User: The target is a glutaredoxin from Alteromonadales. The site spans its loops and neighbouring helix and strand residues, and the binder is an 85-residue helical miniprotein.

Target: MDIMSEIEEHINNNAVIIFMKGTPEQPRCGFSATAVKALIACGETFSFIDILANPEIRAALPAYGDWPTFPQVWANGELIGGGDIVNELNQSGELKEIILEALKSAQIKNVLVDPAQIKQ

Starting binder: GMSIEERIEALIEELPEEAQEAIRAGLDIAELYLDDGFGAVMPEIMAPIQEAISGYSEAEQERIEDAVDEIFDLVARLLIERRAQ

Structure prediction before any mutation:
């Protein structure tokens, strides 16, 4: 699988995903720390990829998303923004609304495709 | 509060002079490629910056690169907002 298809798979198979320097437990830069803390504060499930541990994704994601830097937060297959935008959305309360809508959209897709996966 | 432009300038001014010059050249490149692959041109932007700071310790290079990421995150935000107007 080429790297662009791998990235697309991560983005489409996870309702909310952050590509960051480090991990949620040990972020490695200020903007990654701010962005992941904002996601944690929303209280909903999200996925992460540590781009320091994934150099091919680190090299390719800026071109894929047309966003030059990390972190990048993606929801429902769409780029929400980098660290500054995500921080602003968190401070306004809009981030939680975006995250809840992305999770709702993922649940709707699961119901339409496979009713046996209806759980929560 | 401080405008995005003022925030960018303040962050640049905190960095070593050699990095500032390379970063400002990168800003010109970012503006030229806004509609045509800003993310794709980022390695071309970063290479002169990395060269300019190559004489610093690995820890200082890492700190400067993180600050550069903050600068270009704000630049990307600024350019997208200008395009939407």
């Amino acid at each position: 699988m080429d790297i662009m298809s791998e990235i697309e798979e991560h983005i489409n198979n996870n309702a909310v995903i952050i590509f960051m320097k480090g991990t949620p437990e040990q972020p490695r830069c200020g903007f990654s720390a701010t962005a992941v803390k904002a996601l944690i504060a929303c209280g909903e499930t999200f996925s992460f990829i540590d781009i320091l541990a994934n150099p091919e994704i680190r090299a390719a994601l800026p071109a894929y998303g047309d966003w030059p830097t990390f972190p990048q937060v993606w929801a429902n297959g769409e780029l929400i923004g980098g660290g500054d935008i995500v921080n602003e959305l968190n401070q306004s309360g809009e981030l939680k609304e975006i995250i809840l809508e992305a999770l709702k959209s993922a649940q709707i897709k699961n119901v339409l495709v496979d009713p046996a996966q209806i759980k929560q | 509060g401080m405008s995005i432009e003022e925030r960018i300038e303040a962050l640049i001014e905190e960095l070593p002079e050699e990095a500032q010059e390379a970063i400002r050249a990168g800003l010109d490149i970012a503006e030229l490629y806004l509609d045509d692959g800003f993310g794709a041109v980022m390695p071309e932007i970063m290479a002169p910056i990395q060269e300019a700071i190559s004489g610093y310790s690995e820890a200082e290079q890492e700190r400067i690169e993180d600050a550069v990421d903050e600068i270009f995150d704000l630049v990307a935000r600024l350019l997208i907002e200008r395009r939407a107007q």

Model: All structures and binding changes here are computed, not measured. Each trial is compared with the reference, the best design so far. Mutations are always in the binder, and target residues are marked as such.

User: The first trial is Asp69 to Met, Asp73 to Gln and Arg77 to His. Asp69 pairs with target Lys21, Asp73 hydrogen-bonds to the backbone of target Gly83 and Asp84, and Arg77 pairs with target Asp84 and Glu88. Which way does binding move?

Model: Sharply downward, in the prediction. No reliable pose emerges, plausibly because these charged anchors vanish together.

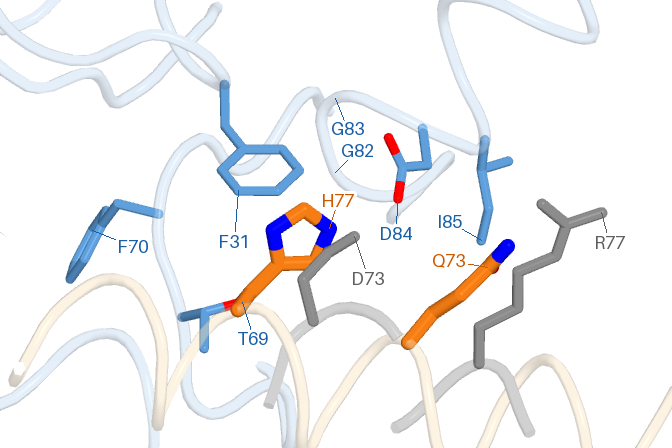
Asp73 to Gln and Arg77 to His near target Phe31, Gly83 and Asp84, with old side chains gray, new ones orange and target residues blue. In every panel, a dashed line is a polar contact in that particular model; the description keeps to bonds found in a majority of the models.

User: Take Met46 to Phe and Ile80 to Arg. Met46 has no steady contact, and Ile80 rests on target Trp67. Is this likely to harm binding?

Model: No, it is predicted to help, and becomes the reference. Phe46 makes no steady contact either. Arg80 still rests on target Trp67 and hydrogen-bonds to the backbone of target Ile80, so its long stem and polar tip may both be useful.

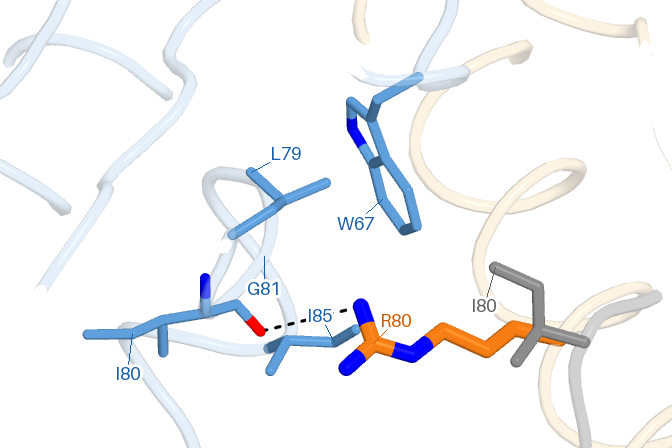
Ile80 to Arg beside target Trp67 and Ile80.

User: Would Glu62 to Pro, Ala76 to Leu and Arg77 to Gln tighten or loosen the grip? Glu62 pairs with target Arg28, Ala76 touches target Trp67 and Pro68, and Arg77 bridges target Asp84 and Glu88.

Model: Loosen it greatly, the model predicts, leaving no dependable pose. Proline may disrupt the helix, leucine may crowd the interface, and glutamine cannot form salt bridges.

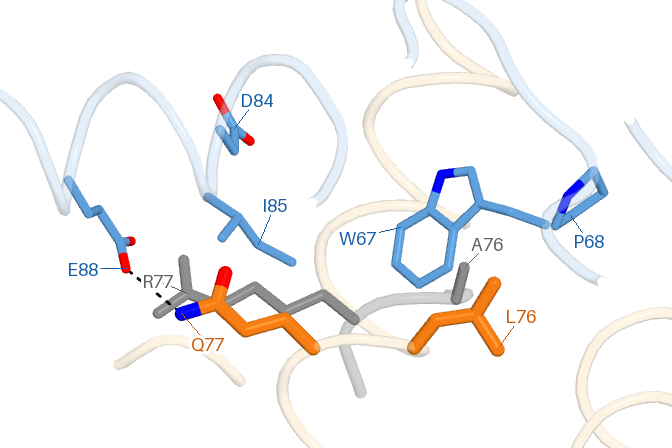
Arg77 to Gln and Ala76 to Leu near target Trp67, Pro68, Asp84 and Glu88.

User: Should we expect improvement from Asp69 to Glu, Phe72 to Trp and Arg80 to Ser? Asp69 pairs with target Lys21, Phe72 grazes target Pro68, and Arg80 holds target Trp67 and Ile80.

Model: No, expect a decline. Glu69 keeps the salt bridge and Trp72 meets target Pro68, but Ser80 loses the backbone bond, probably being too short. The binder's Glu62 and Asp66 also lose salt bridges.

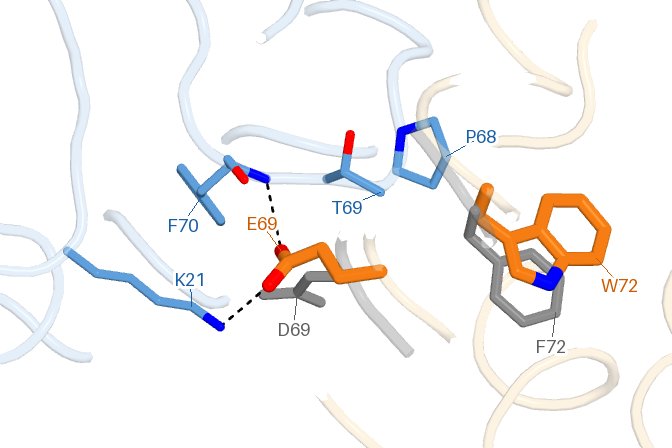
Asp69 to Glu and Phe72 to Trp near target Lys21, Pro68 and Phe70.

User: Try Met42 to Ile, Glu62 to Val and Asp73 to Glu. They touch target Pro68, Arg28 and the Gly83–Asp84 backbone, respectively. Does the variant bind more or less avidly?

Model: Far less avidly, as modelled. Ile42 additionally reaches target Pro62, while Val62 loses the salt bridge. Glu73 keeps the backbone bonds but loses one to target Trp67, and its extra length may fit poorly.

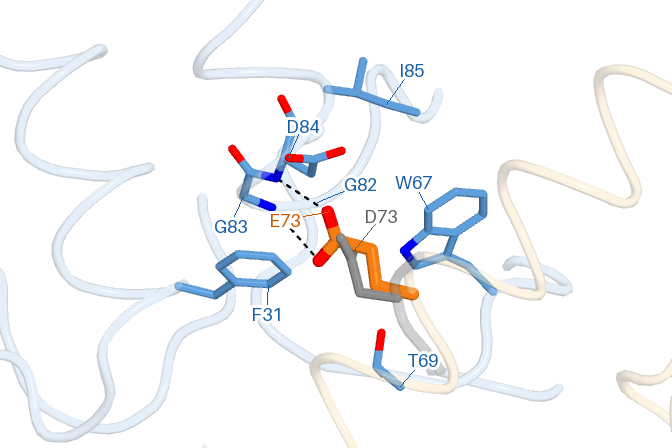
Asp73 to Glu among target Phe31, Trp67, Gly83 and Asp84.

User: Consider Gly37 to Asn, Phe38 to Leu and Glu70 to Gln. The backbones of Gly37 and Phe38 bond to target Asp66, Phe38 touches target Pro68, and Glu70 lies against target Phe31. Which direction does binding take?

Model: Upward, by prediction, and this becomes the reference. Leu38 and Gln70 preserve their predecessors' contacts, and Asn37 bonds to the backbone of target Ala63. A neutral Gln70 may suit the aromatic neighbour better, although some bonds elsewhere disappear and no mutation is tested alone.

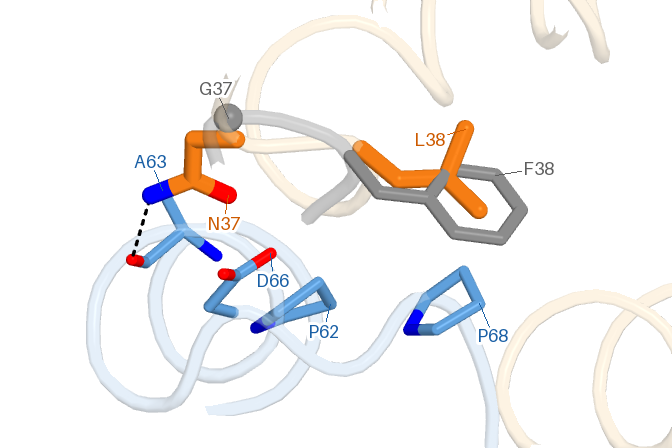
Gly37 to Asn and Phe38 to Leu near target Ala63, Asp66 and Pro68.

User: Are Ala10 to Leu, Asp36 to Gly and Ala76 to Gly likely to be harmful? Ala10 has no steady contact, Asp36 brushes target Asp66, and Ala76 sits against target Trp67 and Pro68.

Model: No, the predicted effect is beneficial, and all three carry forward. Leu10 stays off the interface and both glycines only skim the target. The backbones of Asn37 and Gly39 now bond to target Asp66, replacing Asn37's bond to target Ala63, and Glu62 regains target Arg28. Removing an acid near another acid, or making room at position 76, could explain the gain.

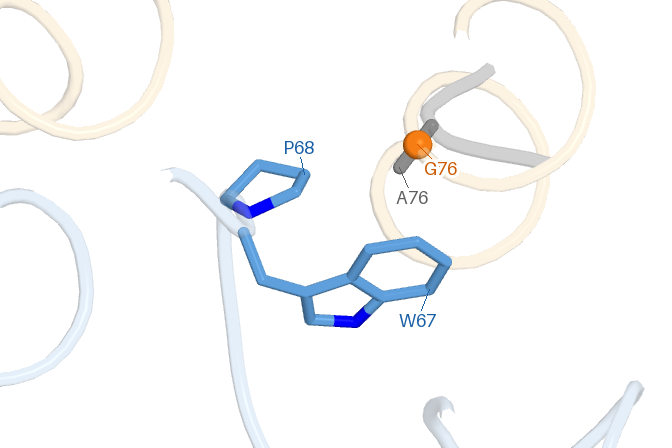
Ala76 to Gly beside target Trp67 and Pro68.

User: What do Arg7 to Ile, Leu74 to Lys and Arg77 to Lys do to the grip? All three originals contact target Asp84, the arginines through salt bridges.

Model: They are predicted to loosen it. Lys74 pairs with target Asp84, but Ile7 loses contact and Lys77 keeps its bridge only to target Glu88. The new pairing apparently cannot offset these losses and those of the Asn37 and Gly39 bonds to target Asp66.

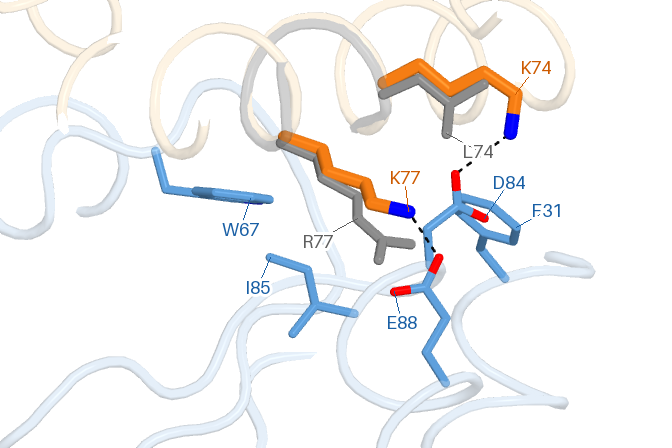
Arg77 to Lys and Leu74 to Lys near target Asp84 and Glu88.

User: With Asn37 to Asp, Gln70 to Tyr and Arg83 to Tyr, should the binder improve? Asn37 and Arg83 both engage target Asp66, and Gln70 touches target Phe31.

Model: No, expect a steep decline. Tyr70 additionally reaches target Asp84 and Asp37 keeps the backbone bond, but Tyr83 loses the salt bridge. Adding an acid while removing a base near target Asp66 is probably unfavorable.

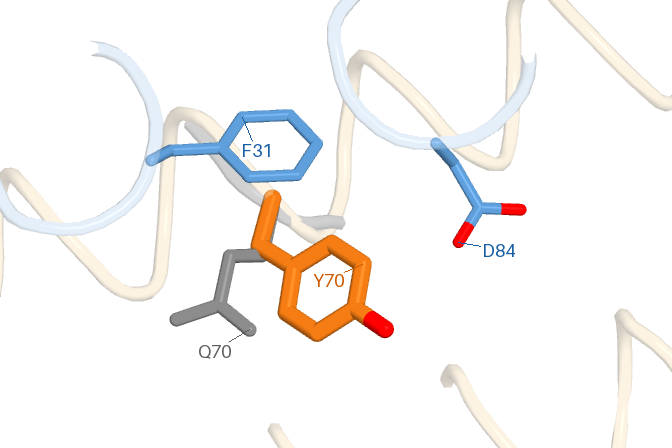
Gln70 to Tyr beside target Phe31 and Asp84.

User: How avid is the variant with Leu38 to Phe, Gly39 to Val and Ala40 to Tyr? The backbones of Leu38 and Gly39 bond to target Asp66, and Ala40 grazes target Pro62 and Ala63.

Model: Its predicted binding is much weaker. Val39 presses into the target's surface from Pro62 to Pro68, and Tyr40 meets target Ala63, but positions 37 to 39 lose their backbone bonds. The added bulk likely displaces this segment.

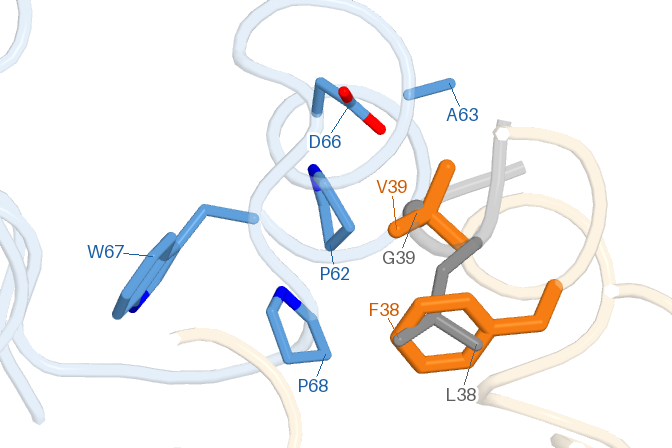
Gly39 to Val and Leu38 to Phe near target Pro62, Asp66 and Pro68.

User: Where does binding go with Asp73 to Pro and Leu74 to Gln? Asp73 bonds to the target's Gly83–Asp84 backbone, and Leu74 leans on target Asp84.

Model: Far downward, as computed. The pose shifts, Pro73 moves against target Trp67, Pro68 and Thr69, and Gln74 loses contact. Proline cannot replace the acid's hydrogen bonds and may bend the helix.

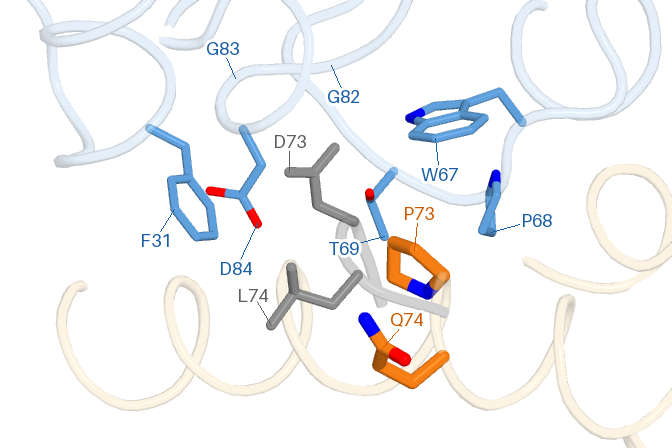
Asp73 to Pro and Leu74 to Gln near target Trp67, Gly83 and Asp84.

User: Could Arg7 to Lys and Gly36 to Lys be harmful? Arg7 pairs with target Asp84, and Gly36 skims target Asp66.

Model: Yes, the prediction is for weaker binding. Neither lysine forms a salt bridge, and Asn37 and Gly39 lose their backbone bonds to target Asp66. Charge alone seems insufficient at position 7, where arginine's reach may matter.

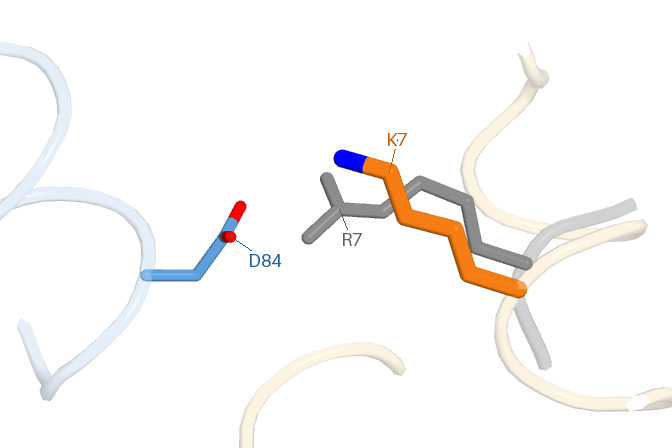
Arg7 to Lys beside target Asp84.

User: Would Gly39 to Ser and Asp73 to Glu tighten or loosen the hold? Gly39 bonds to target Asp66, and Asp73 to the target's Gly83–Asp84 backbone.

Model: Loosen it considerably, according to the model. Ser39 bonds to the backbone of target Pro62 and Trp67, but positions 37 to 39 lose their bonds to target Asp66. Glu73 keeps its backbone bonds yet brings its charge close to target Asp84, suggesting repulsion.

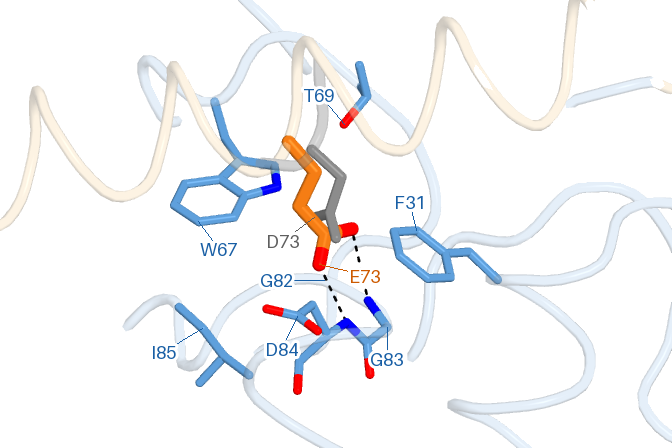
Asp73 to Glu near target Phe31, Gly83 and Asp84.

User: Should we expect a gain from Asp69 to Trp and Asp73 to Ala? Asp69 engages target Lys21 and Thr69, and Asp73 the target's Gly83–Asp84 backbone.

Model: No, expect a large loss. The model finds no convincing pose, probably because neither replacement can reproduce the acids' polar bonds.

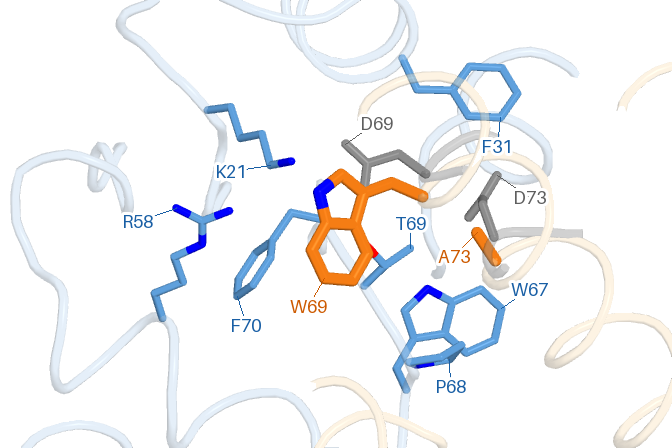
Asp73 to Ala and Asp69 to Trp, laid onto the earlier design's pose, near target Lys21, Phe31 and Thr69.

User: Is binding more or less avid with Met42 to Arg, Gly76 to Pro and Arg83 to Glu? Met42 touches target Pro68, Gly76 skims target Trp67 and Pro68, and Arg83 pairs with target Asp66.

Model: Much less avid, by prediction. Arg42 bonds to the backbone of target Pro68 but approaches the like-charged target Arg58. Pro76 contacts target Trp67 and Pro68 yet may strain the helix, and Glu83 loses the salt bridge. Any of these could contribute.

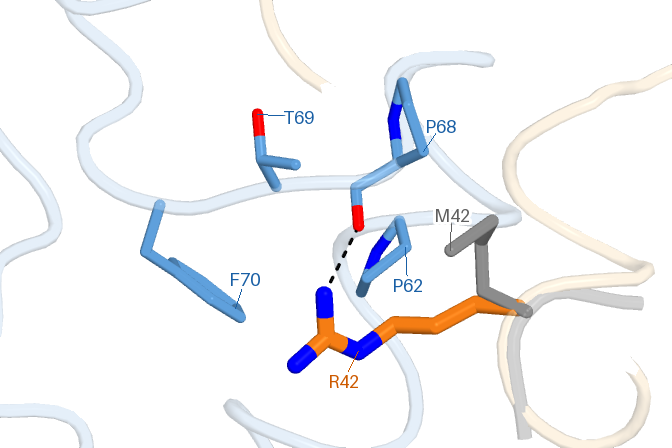
Met42 to Arg near target Pro62 and Pro68.

User: Take Phe72 to Met, Leu74 to Tyr and Arg77 to Lys. Phe72 touches target Pro68, Leu74 touches target Asp84, and Arg77 bridges target Asp84 and Glu88. Which way does binding move?

Model: There is no meaningful predicted change, so the reference stays. Met72 adds contact with target Thr69, Tyr74 adds target Phe31, and this time Lys77 keeps both bridges. Preserving the charge pairs may explain the tolerance.

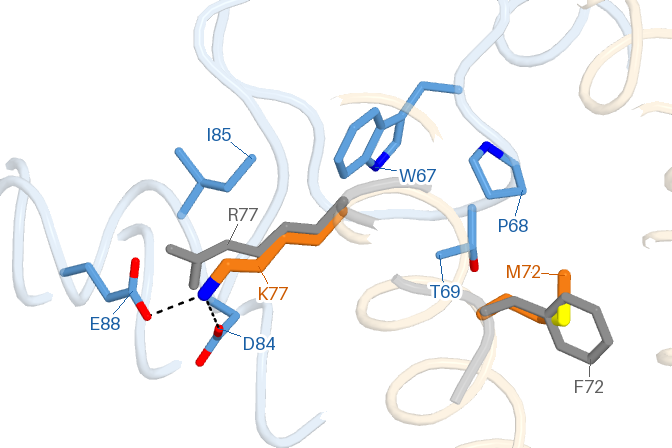
Arg77 to Lys and Phe72 to Met near target Pro68, Asp84 and Glu88.

User: Which design is best overall?

Model: The one carrying Ala10 to Leu, Asp36 to Gly, Gly37 to Asn, Phe38 to Leu, Met46 to Phe, Glu70 to Gln, Ala76 to Gly and Ile80 to Arg. It is predicted to bind far better than the start, with a confidently modelled interface.

Final binder: GMSIEERIELLIEELPEEAQEAIRAGLDIAELYLDGNLGAVMPEIFAPIQEAISGYSEAEQERIEDAVDQIFDLVGRLLRERRAQ

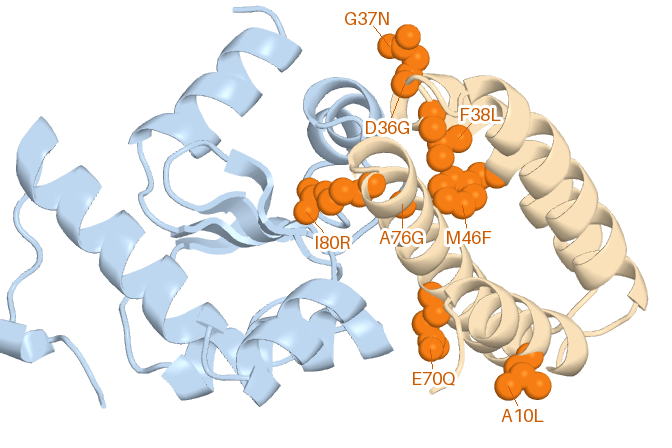
The final complex, with the target pale blue, the binder pale orange and side chains that differ from the start as orange spheres.

User: What does this target want from a binder?

Model: The predictions favor a helix with well-placed charges. Asp73 holds the target's Gly83–Asp84 backbone, Asp69 meets target Lys21, and Glu62 meets target Arg28. Arg7 and a basic residue at 77 engage target Asp84, the latter also target Glu88. Arg80 reaches the backbone of the target's strand, and Arg83 pairs with target Asp66.

They also favor glycine at 39, letting the backbone of positions 37 to 39 bond to target Asp66, a tiny residue at 76, and nonpolar side chains at 38, 42 and 72 around target Pro68.

They disfavor replacing Asp73, even with glutamate, adding bulk at 39 or 76, placing proline in the binding helix, and bringing like charges together. Since mutations came in groups, these preferences are inferences.